The target is the UPF0223 protein B1NLA3E_05775 from Bacillales, or possibly one domain of it. Its site combines a helical face with an extended stretch near the N-terminus, and the binder is an 86-residue miniprotein. All structures and binding outcomes here are computed predictions, with nothing measured.

Target sequence: MEYQYPIEIDWSTNEIVDVIKFFECVEKGYEKGIDREELMKAYRRFKEIVPGKAQEKKICAEFEETSGFSPYLTVKAGKESNGLKIIKMKKR

Starting binder: GPFDLREAYFAHEPDLKRIYKKYVRIKIEGGEPVAVVTESDFNEALREIKEITGDEDVTRRDAGALLLIAIATSKEARVLKVEPDQ

Co-folded model of the target and the binder:
Amino acid sequence: MEYQYPIEIDWSTNEIVDVIKFFECVEKGYEKGIDREELMKAYRRFKEIVPGKAQEKKICAEFEETSGFSPYLTVKAGKESNGLKIIKMKKR
Amino acid sequence: GPFDLREAYFAHEPDLKRIYKKYVRIKIEGGEPVAVVTESDFNEALREIKEITGDEDVTRRDAGALLLIAIATSKEARVLKVEPDQ
């Protein structure tokens, strides 16, 4: 599967790597599943880089448009999965 | 252990920059730079990435991510597209 990651021009190399890591976690959630703690750690780092809700929504919508995977629903599943180790998303 | 994108990128950054420059082209779409690679050239880049990392299990997703990080950190583009050969 091939897709494109949304990246902002003013991000440092470390920020780019960490944002792509978050989107990889989302992808894995739709494939074989993603470790809940790994996903939530990647999301917290993503939020440090993109603290504004409007920009987060724009970037995540761009990712979903090109990939078909929802970062919003994946993170929501992680937040609501009390005690679960693995987050597994259903494909459409 | 499992593939670690951060460790792989920083361990091989110079090679990843060399590889993308060999195979990837930059074109302008809608006034924005877009990195483009043919399917055949992407497969060659993937083979080279497996060789430099010593990891035959590197996936196309991992290779695409590594290349995109190298392209974006070089400020050439913010998106990488894999196109058909024709």

Each candidate carries one or more substitutions in the binder and is compared with the working design, the best so far.

True or false: relative to the starting binder, L68G would favor binding. False; it is predicted to disfavor binding strongly, and leucine stays. Leu68, in the binder's third helix, rests against the target's Tyr5 and Ile7, whereas glycine only grazes target Ile20. Losing that hydrophobic cover probably hurts, and glycine may also loosen the helix.

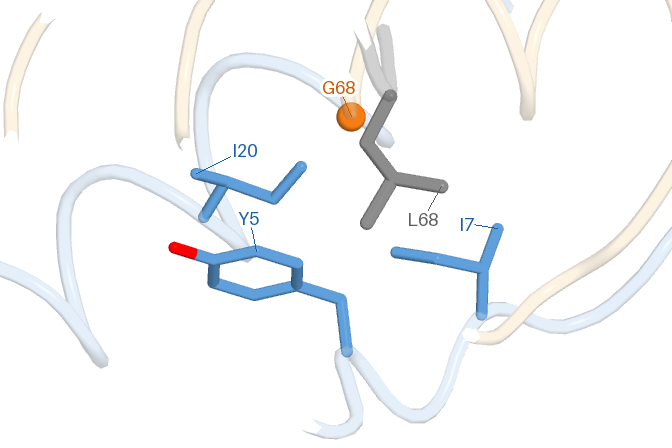
L68G with target Tyr5, Ile7 and Ile20, showing the old side chain in gray, the new in orange and the target in blue. The close-ups each come from a single predicted structure, whose polar contacts are dashed; a bond that most other predictions lack is treated as absent in the text.

Do K27R, D57S and A65L together impair predicted binding? No, they improve it, and all three enter the working design. Binder positions 27 and 57 have no lasting target contact before or after. In the third helix, Ala65 hardly reaches the target's Ile20 and Glu24, while leucine settles against both and Tyr5. Although binder Leu5 loses target Ile20, better filling at 65 is a plausible cause, which this combination cannot isolate.

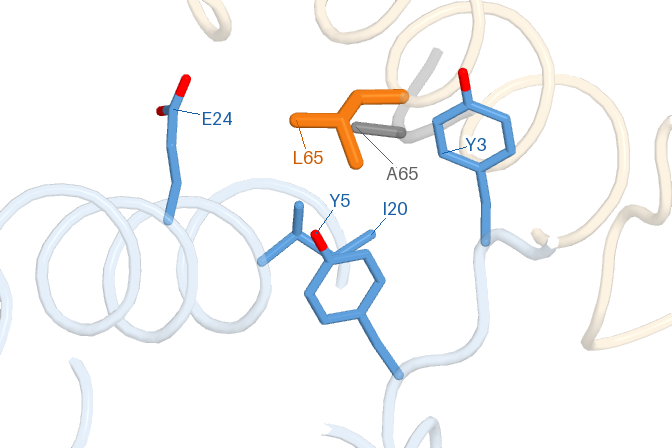
A65L with target Tyr3, Tyr5, Ile20 and Glu24.

How would you describe the impact of A72G on binding? Negative, most likely, so alanine stays. Ala72, farther along the binder's third helix, nestles against the target's Ile7 and Ile16; glycine merely brushes Ile16. Despite new contacts elsewhere, the methyl group seems to matter, for packing or helix stability.

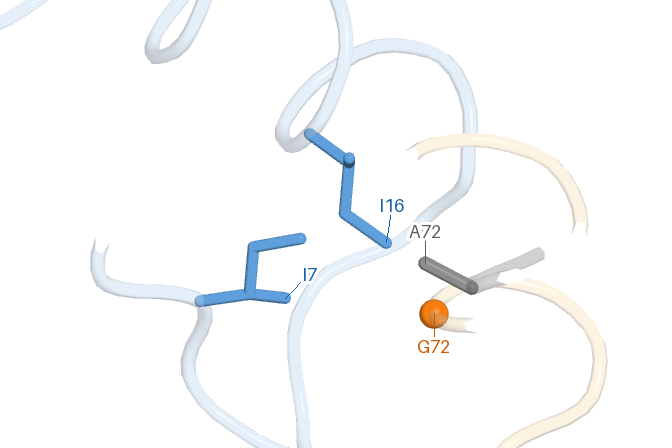
A72G with target Ile7 and Ile16.

What's the likely effect of V79S? Likely no real change in binding, and it is not adopted. Val79, on the binder's third strand, touches the target's Glu2 and Gln4, and serine keeps only Gln4. These polar neighbors apparently have little need of a hydrophobic partner.

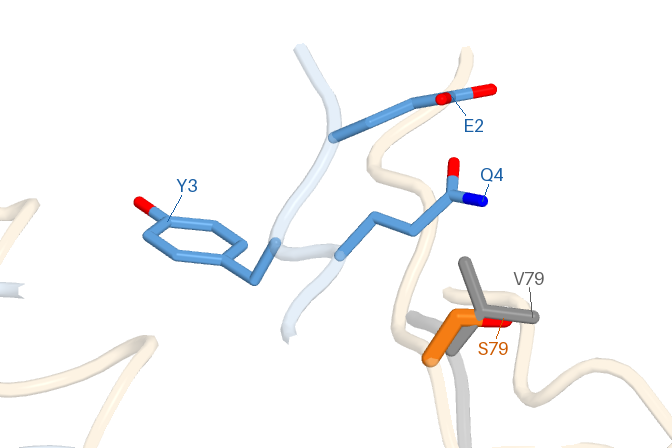
V79S with target Glu2, Tyr3 and Gln4.

True or false: E13S, F42D and L65I together would favor binding. False; the model has them weakening it, and they are dropped. Binder position 13 loses a faint touch on target Thr13, and aspartate in the second helix gives up Phe42's contact with target Tyr3. Isoleucine at 65 keeps the target's Tyr5 but misses Ile20 and Glu24. Reduced packing may be responsible, though no single substitution can be blamed.

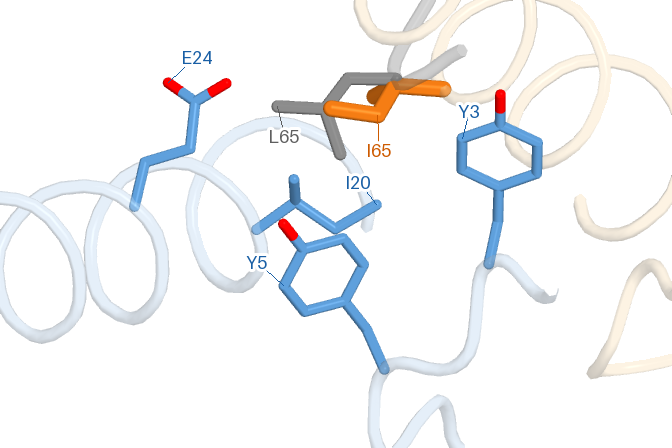
L65I with target Tyr3, Tyr5, Ile20 and Glu24.

Does L65K impair predicted binding? No, it improves binding and joins the working design. Lysine gives up leucine's contact with target Ile20, but still lies against Tyr5 and forms salt bridges with the target's Glu24 and Glu27. A long hydrocarbon stem with a positive tip seems well suited to this border between aromatic and acidic surface. Elsewhere, binder Thr73 gains a hydrogen bond to target Thr13, and binder Lys81 a salt bridge to target Glu2.

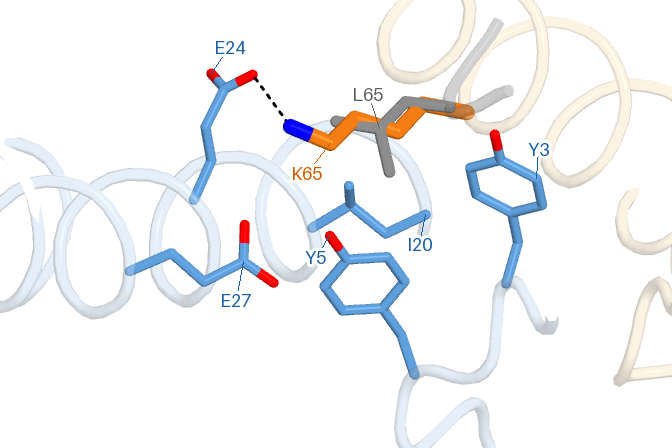
L65K with target Tyr3, Tyr5, Ile20, Glu24 and Glu27.

How would you describe the impact of R6N on binding? Strongly negative, most likely, so arginine stays. Arg6, in the binder's first helix, lies across the target's Val17, hydrogen-bonds to Asn14 and pairs with Asp18. Asparagine keeps Val17 and hydrogen-bonds to Asp18, but loses Asn14 and the charge pairing. A short neutral amide appears to be a poor replacement.

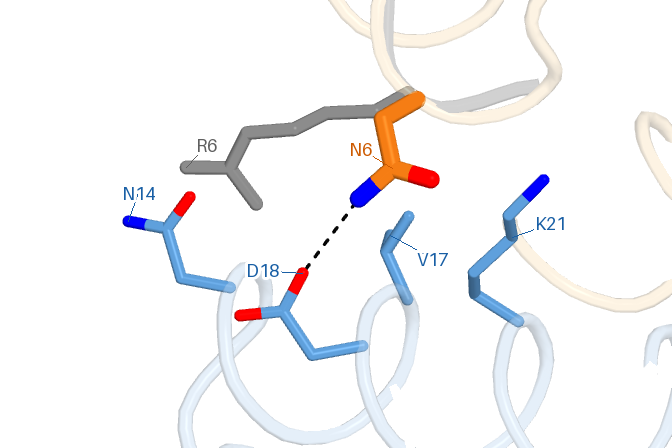
R6N with target Asn14, Val17, Asp18 and Lys21.

What's the likely effect of T73N? Likely a large loss in binding, and threonine is kept. At this position late in the binder's third helix, both residues touch and hydrogen-bond to target Thr13, so the local contacts do not explain the result. Binder Lys81 loses its salt bridge to target Glu2, which could reflect a wider shift.

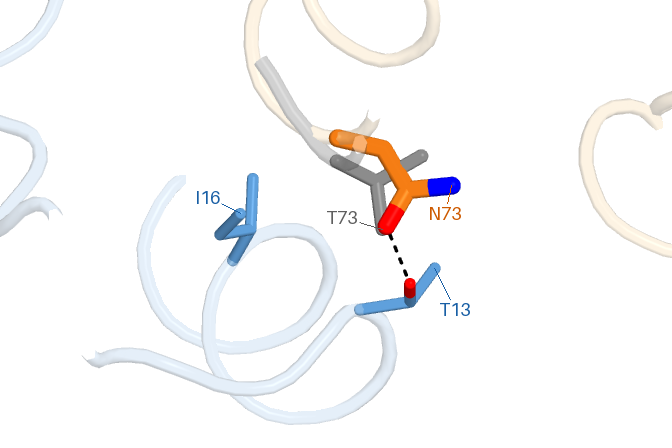
T73N with target Thr13 and Ile16.

True or false: R6S, F10H and L68E together would favor binding. False; they are expected to disfavor it sharply and are set aside. Serine loses binder Arg6's bonds to the target's Asn14 and Asp18. Histidine trades the first-helix Phe10's packing against target Thr13, Asn14 and Val17 for a hydrogen bond to Asn14. Glutamate at 68 loses target Tyr3 but keeps Tyr5 and Ile7, and hydrogen-bonds to the Tyr5 backbone. Placing charge on that hydrophobic patch may be costly, but any of the three could contribute.

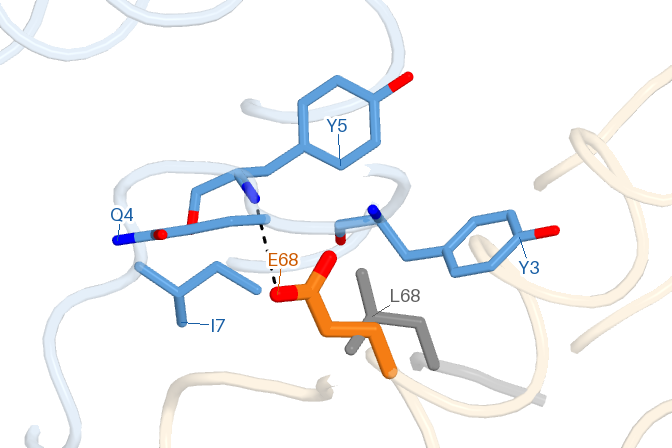
L68E with target Tyr3, Gln4, Tyr5 and Ile7.

Do R61N, G64L and L68F together impair predicted binding? Yes, severely, and none is carried forward. In the binder's third helix, asparagine loses Arg61's salt bridges to the target's Glu27 and Glu31. Leucine at 64 meets target Tyr3, which glycine scarcely reaches, while phenylalanine at 68 keeps Tyr5 and Ile7 and swaps Tyr3 for Ile20. Lost charge pairing or crowding could be the cause; the effects cannot be separated.

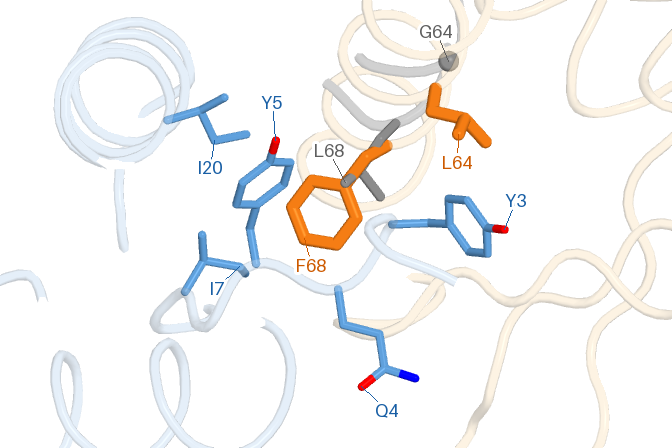
L68F and G64L with target Tyr3, Gln4, Tyr5, Ile7 and Ile20.

How would you describe the impact of E13K, L80V and K81E on binding? Negative, most likely, so the working design stands. Lysine at binder position 13 finds no stable partner. On the third strand, valine loses Leu80's packing and backbone hydrogen bond with target Tyr3, and glutamate loses Lys81's salt bridge to target Glu2. Binder Phe10 also slips from target Asn14 and Val17. A looser hold on the target's N-terminus may contribute.

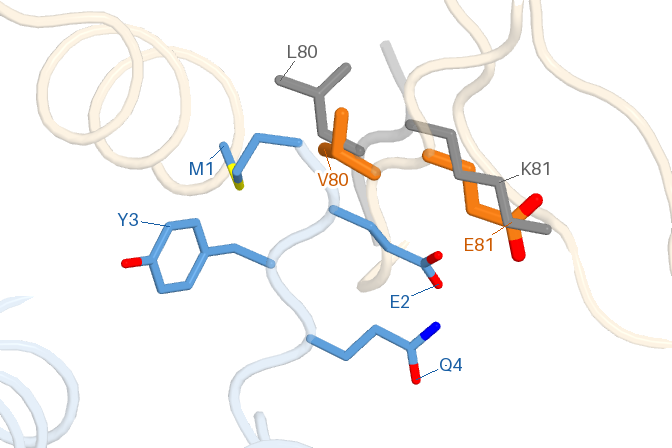
L80V and K81E with target Met1, Glu2, Tyr3 and Gln4.

What's the likely effect of R6Y? Likely a large loss in binding, and arginine again stays. Tyrosine still covers the target's Val17 but makes neither the hydrogen bond to Asn14 nor the salt bridge to Asp18. Together with R6N, this suggests that touching Val17 is insufficient without arginine's charged tip.

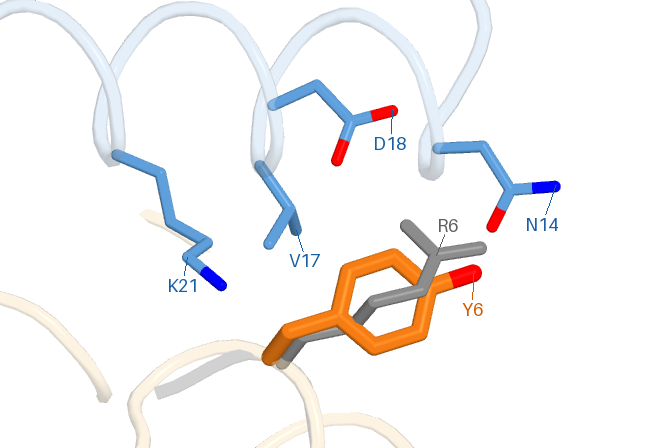
R6Y with target Asn14, Val17, Asp18 and Lys21.

True or false: L80R would favor binding. False; it is predicted to disfavor binding greatly, and leucine remains. Arginine only skims the target's Tyr3 and Gln4, losing leucine's packing and backbone hydrogen bond with Tyr3. Binder Arg78 also loses its bond to the target's Ile7 backbone. As with valine earlier, the strand seems to sit less well without leucine.

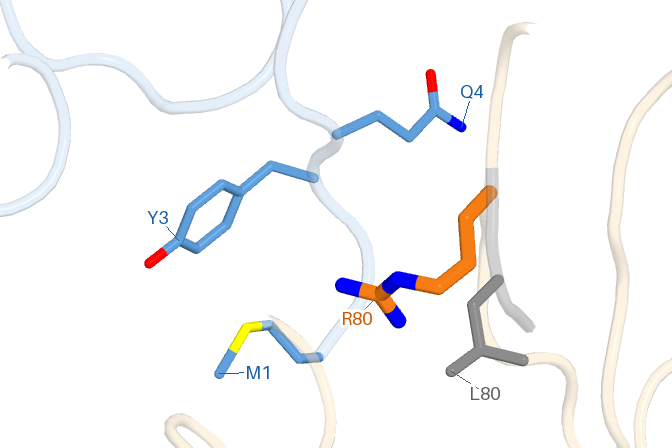
L80R with target Met1, Tyr3 and Gln4.

Does G64F impair predicted binding? No, it improves binding and becomes part of the working design. Where glycine hardly reaches target Tyr3, phenylalanine lies against both Tyr3 and Tyr5. Nearby, binder Arg61 gains contact with target Tyr3 and binder Lys65 with target Ile20, although binder Arg60 and Leu68 let go of Tyr3. The ring probably fills open space beside the tyrosines.

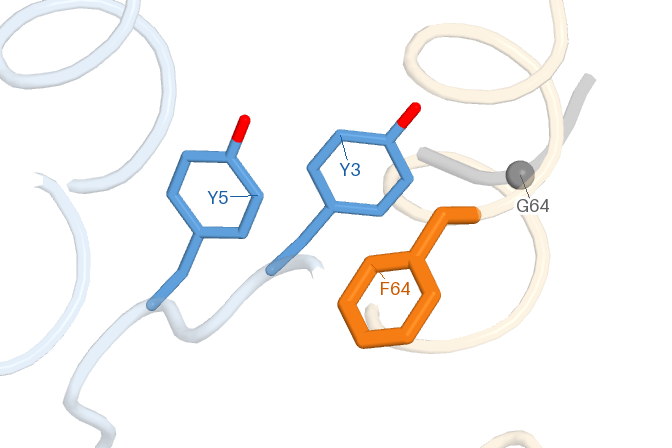
G64F with target Tyr3 and Tyr5.

How would you describe the impact of R6A, D15E and R61S on binding? Negative, most likely, and they are discarded. Binder position 15 stays clear of the target. Alanine loses Arg6's bonds to the target's Asn14 and Asp18, while serine loses all of Arg61's contacts, including the salt bridges to target Glu27 and Glu31. Removing these charges plausibly explains the decline, though their shares are unknown.

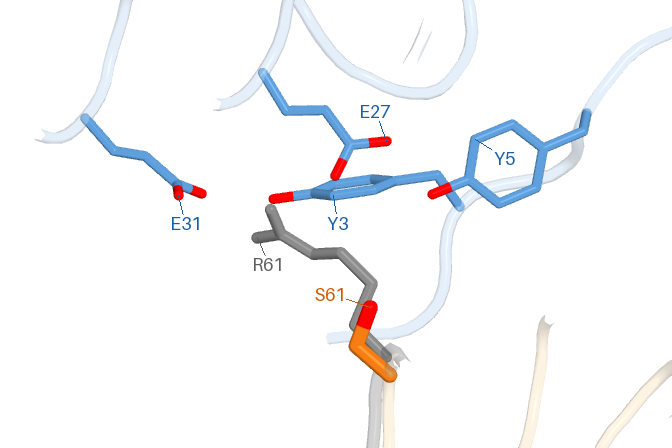
R61S with target Tyr3, Tyr5, Glu27 and Glu31.

What's the likely effect of R78H? Likely no real change in binding, so arginine is retained. In this binder loop, histidine keeps contact with the target's Ile7 and Ile9 but loses arginine's hydrogen bond to the Ile7 backbone and salt bridge to Glu8. Those polar links appear dispensable, perhaps because water competes for them.

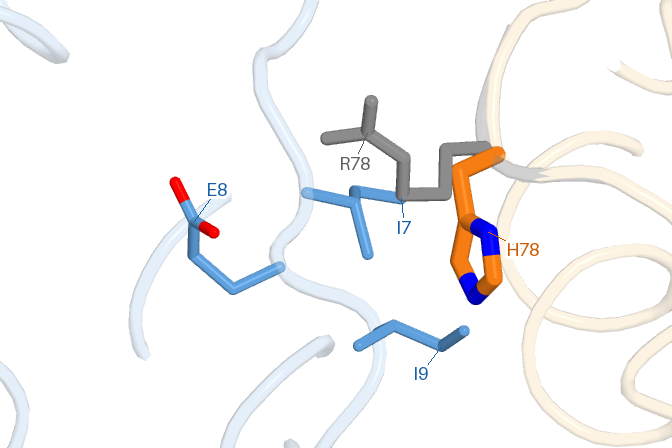
R78H with target Ile7, Glu8 and Ile9.

True or false: R61Q would favor binding. False; modelled binding weakens, and arginine stays. Glutamine touches the target's Glu2, Tyr3 and Tyr5, hydrogen-bonding to Tyr5 and the Tyr3 backbone. However, the salt bridges to target Glu27 and Glu31 vanish, and binder Phe64 leaves target Tyr3. As the asparagine and serine candidates also suggest, this acidic patch seems to prefer a positive partner.

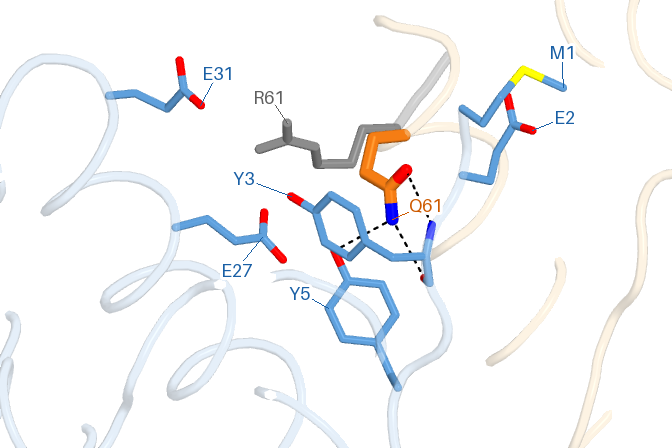
R61Q with target Met1, Glu2, Tyr3, Tyr5, Glu27 and Glu31.

Does T73S impair predicted binding? No; binding is left about the same, and the working design keeps threonine. Serine still touches target Thr13 but loses the hydrogen bond. Since asparagine keeps that bond and fares far worse, small size may matter more here than the bond does.

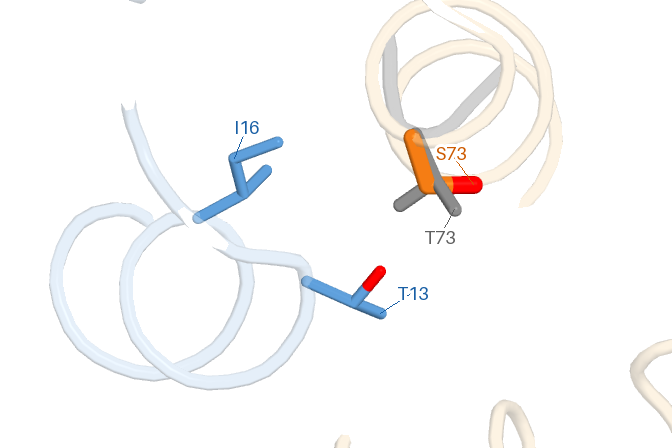
T73S with target Thr13 and Ile16.

The best design overall is the G64F candidate, which differs from the start by K27R, D57S, G64F and A65K. It is predicted to bind far better than the starting binder, and its interface is modelled with confidence.

Final binder: GPFDLREAYFAHEPDLKRIYKKYVRIRIEGGEPVAVVTESDFNEALREIKEITGDESVTRRDAFKLLLIAIATSKEARVLKVEPDQ

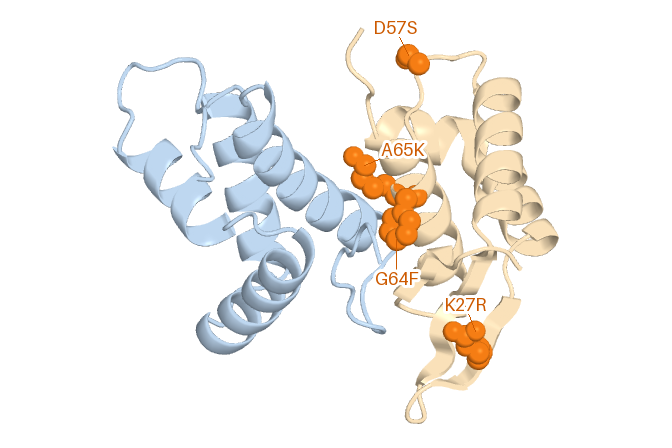
The final complex, with the target in pale blue, the binder in pale orange and side chains that differ from the start as orange spheres.

The predictions favor a hydrophobic center on the binder's third helix: an aromatic ring at 64 against the target's Tyr3 and Tyr5, leucine at 68 against Tyr5 and Ile7, and alanine at 72 beside Ile7. Binder Phe10 and Ile69 cover the target's helical face around Val17, though neither is tested alone.

Around that center, they favor long, positive side chains: binder Arg6 for the target's Asn14 and Asp18, Arg61 for Glu27 and Glu31, and Lys65 for Glu24, with its stem against Tyr5 and Ile20. Binder position 73 does best with a small threonine or serine. Leucine is preferred at 80, although it is not among the final model's interface contacts, while 78 tolerates histidine and 79 serine.

The changes to avoid, as far as these predictions go, are glycine at 68 or 72, neutral replacements for Arg6 or Arg61, asparagine at 73 and arginine at 80.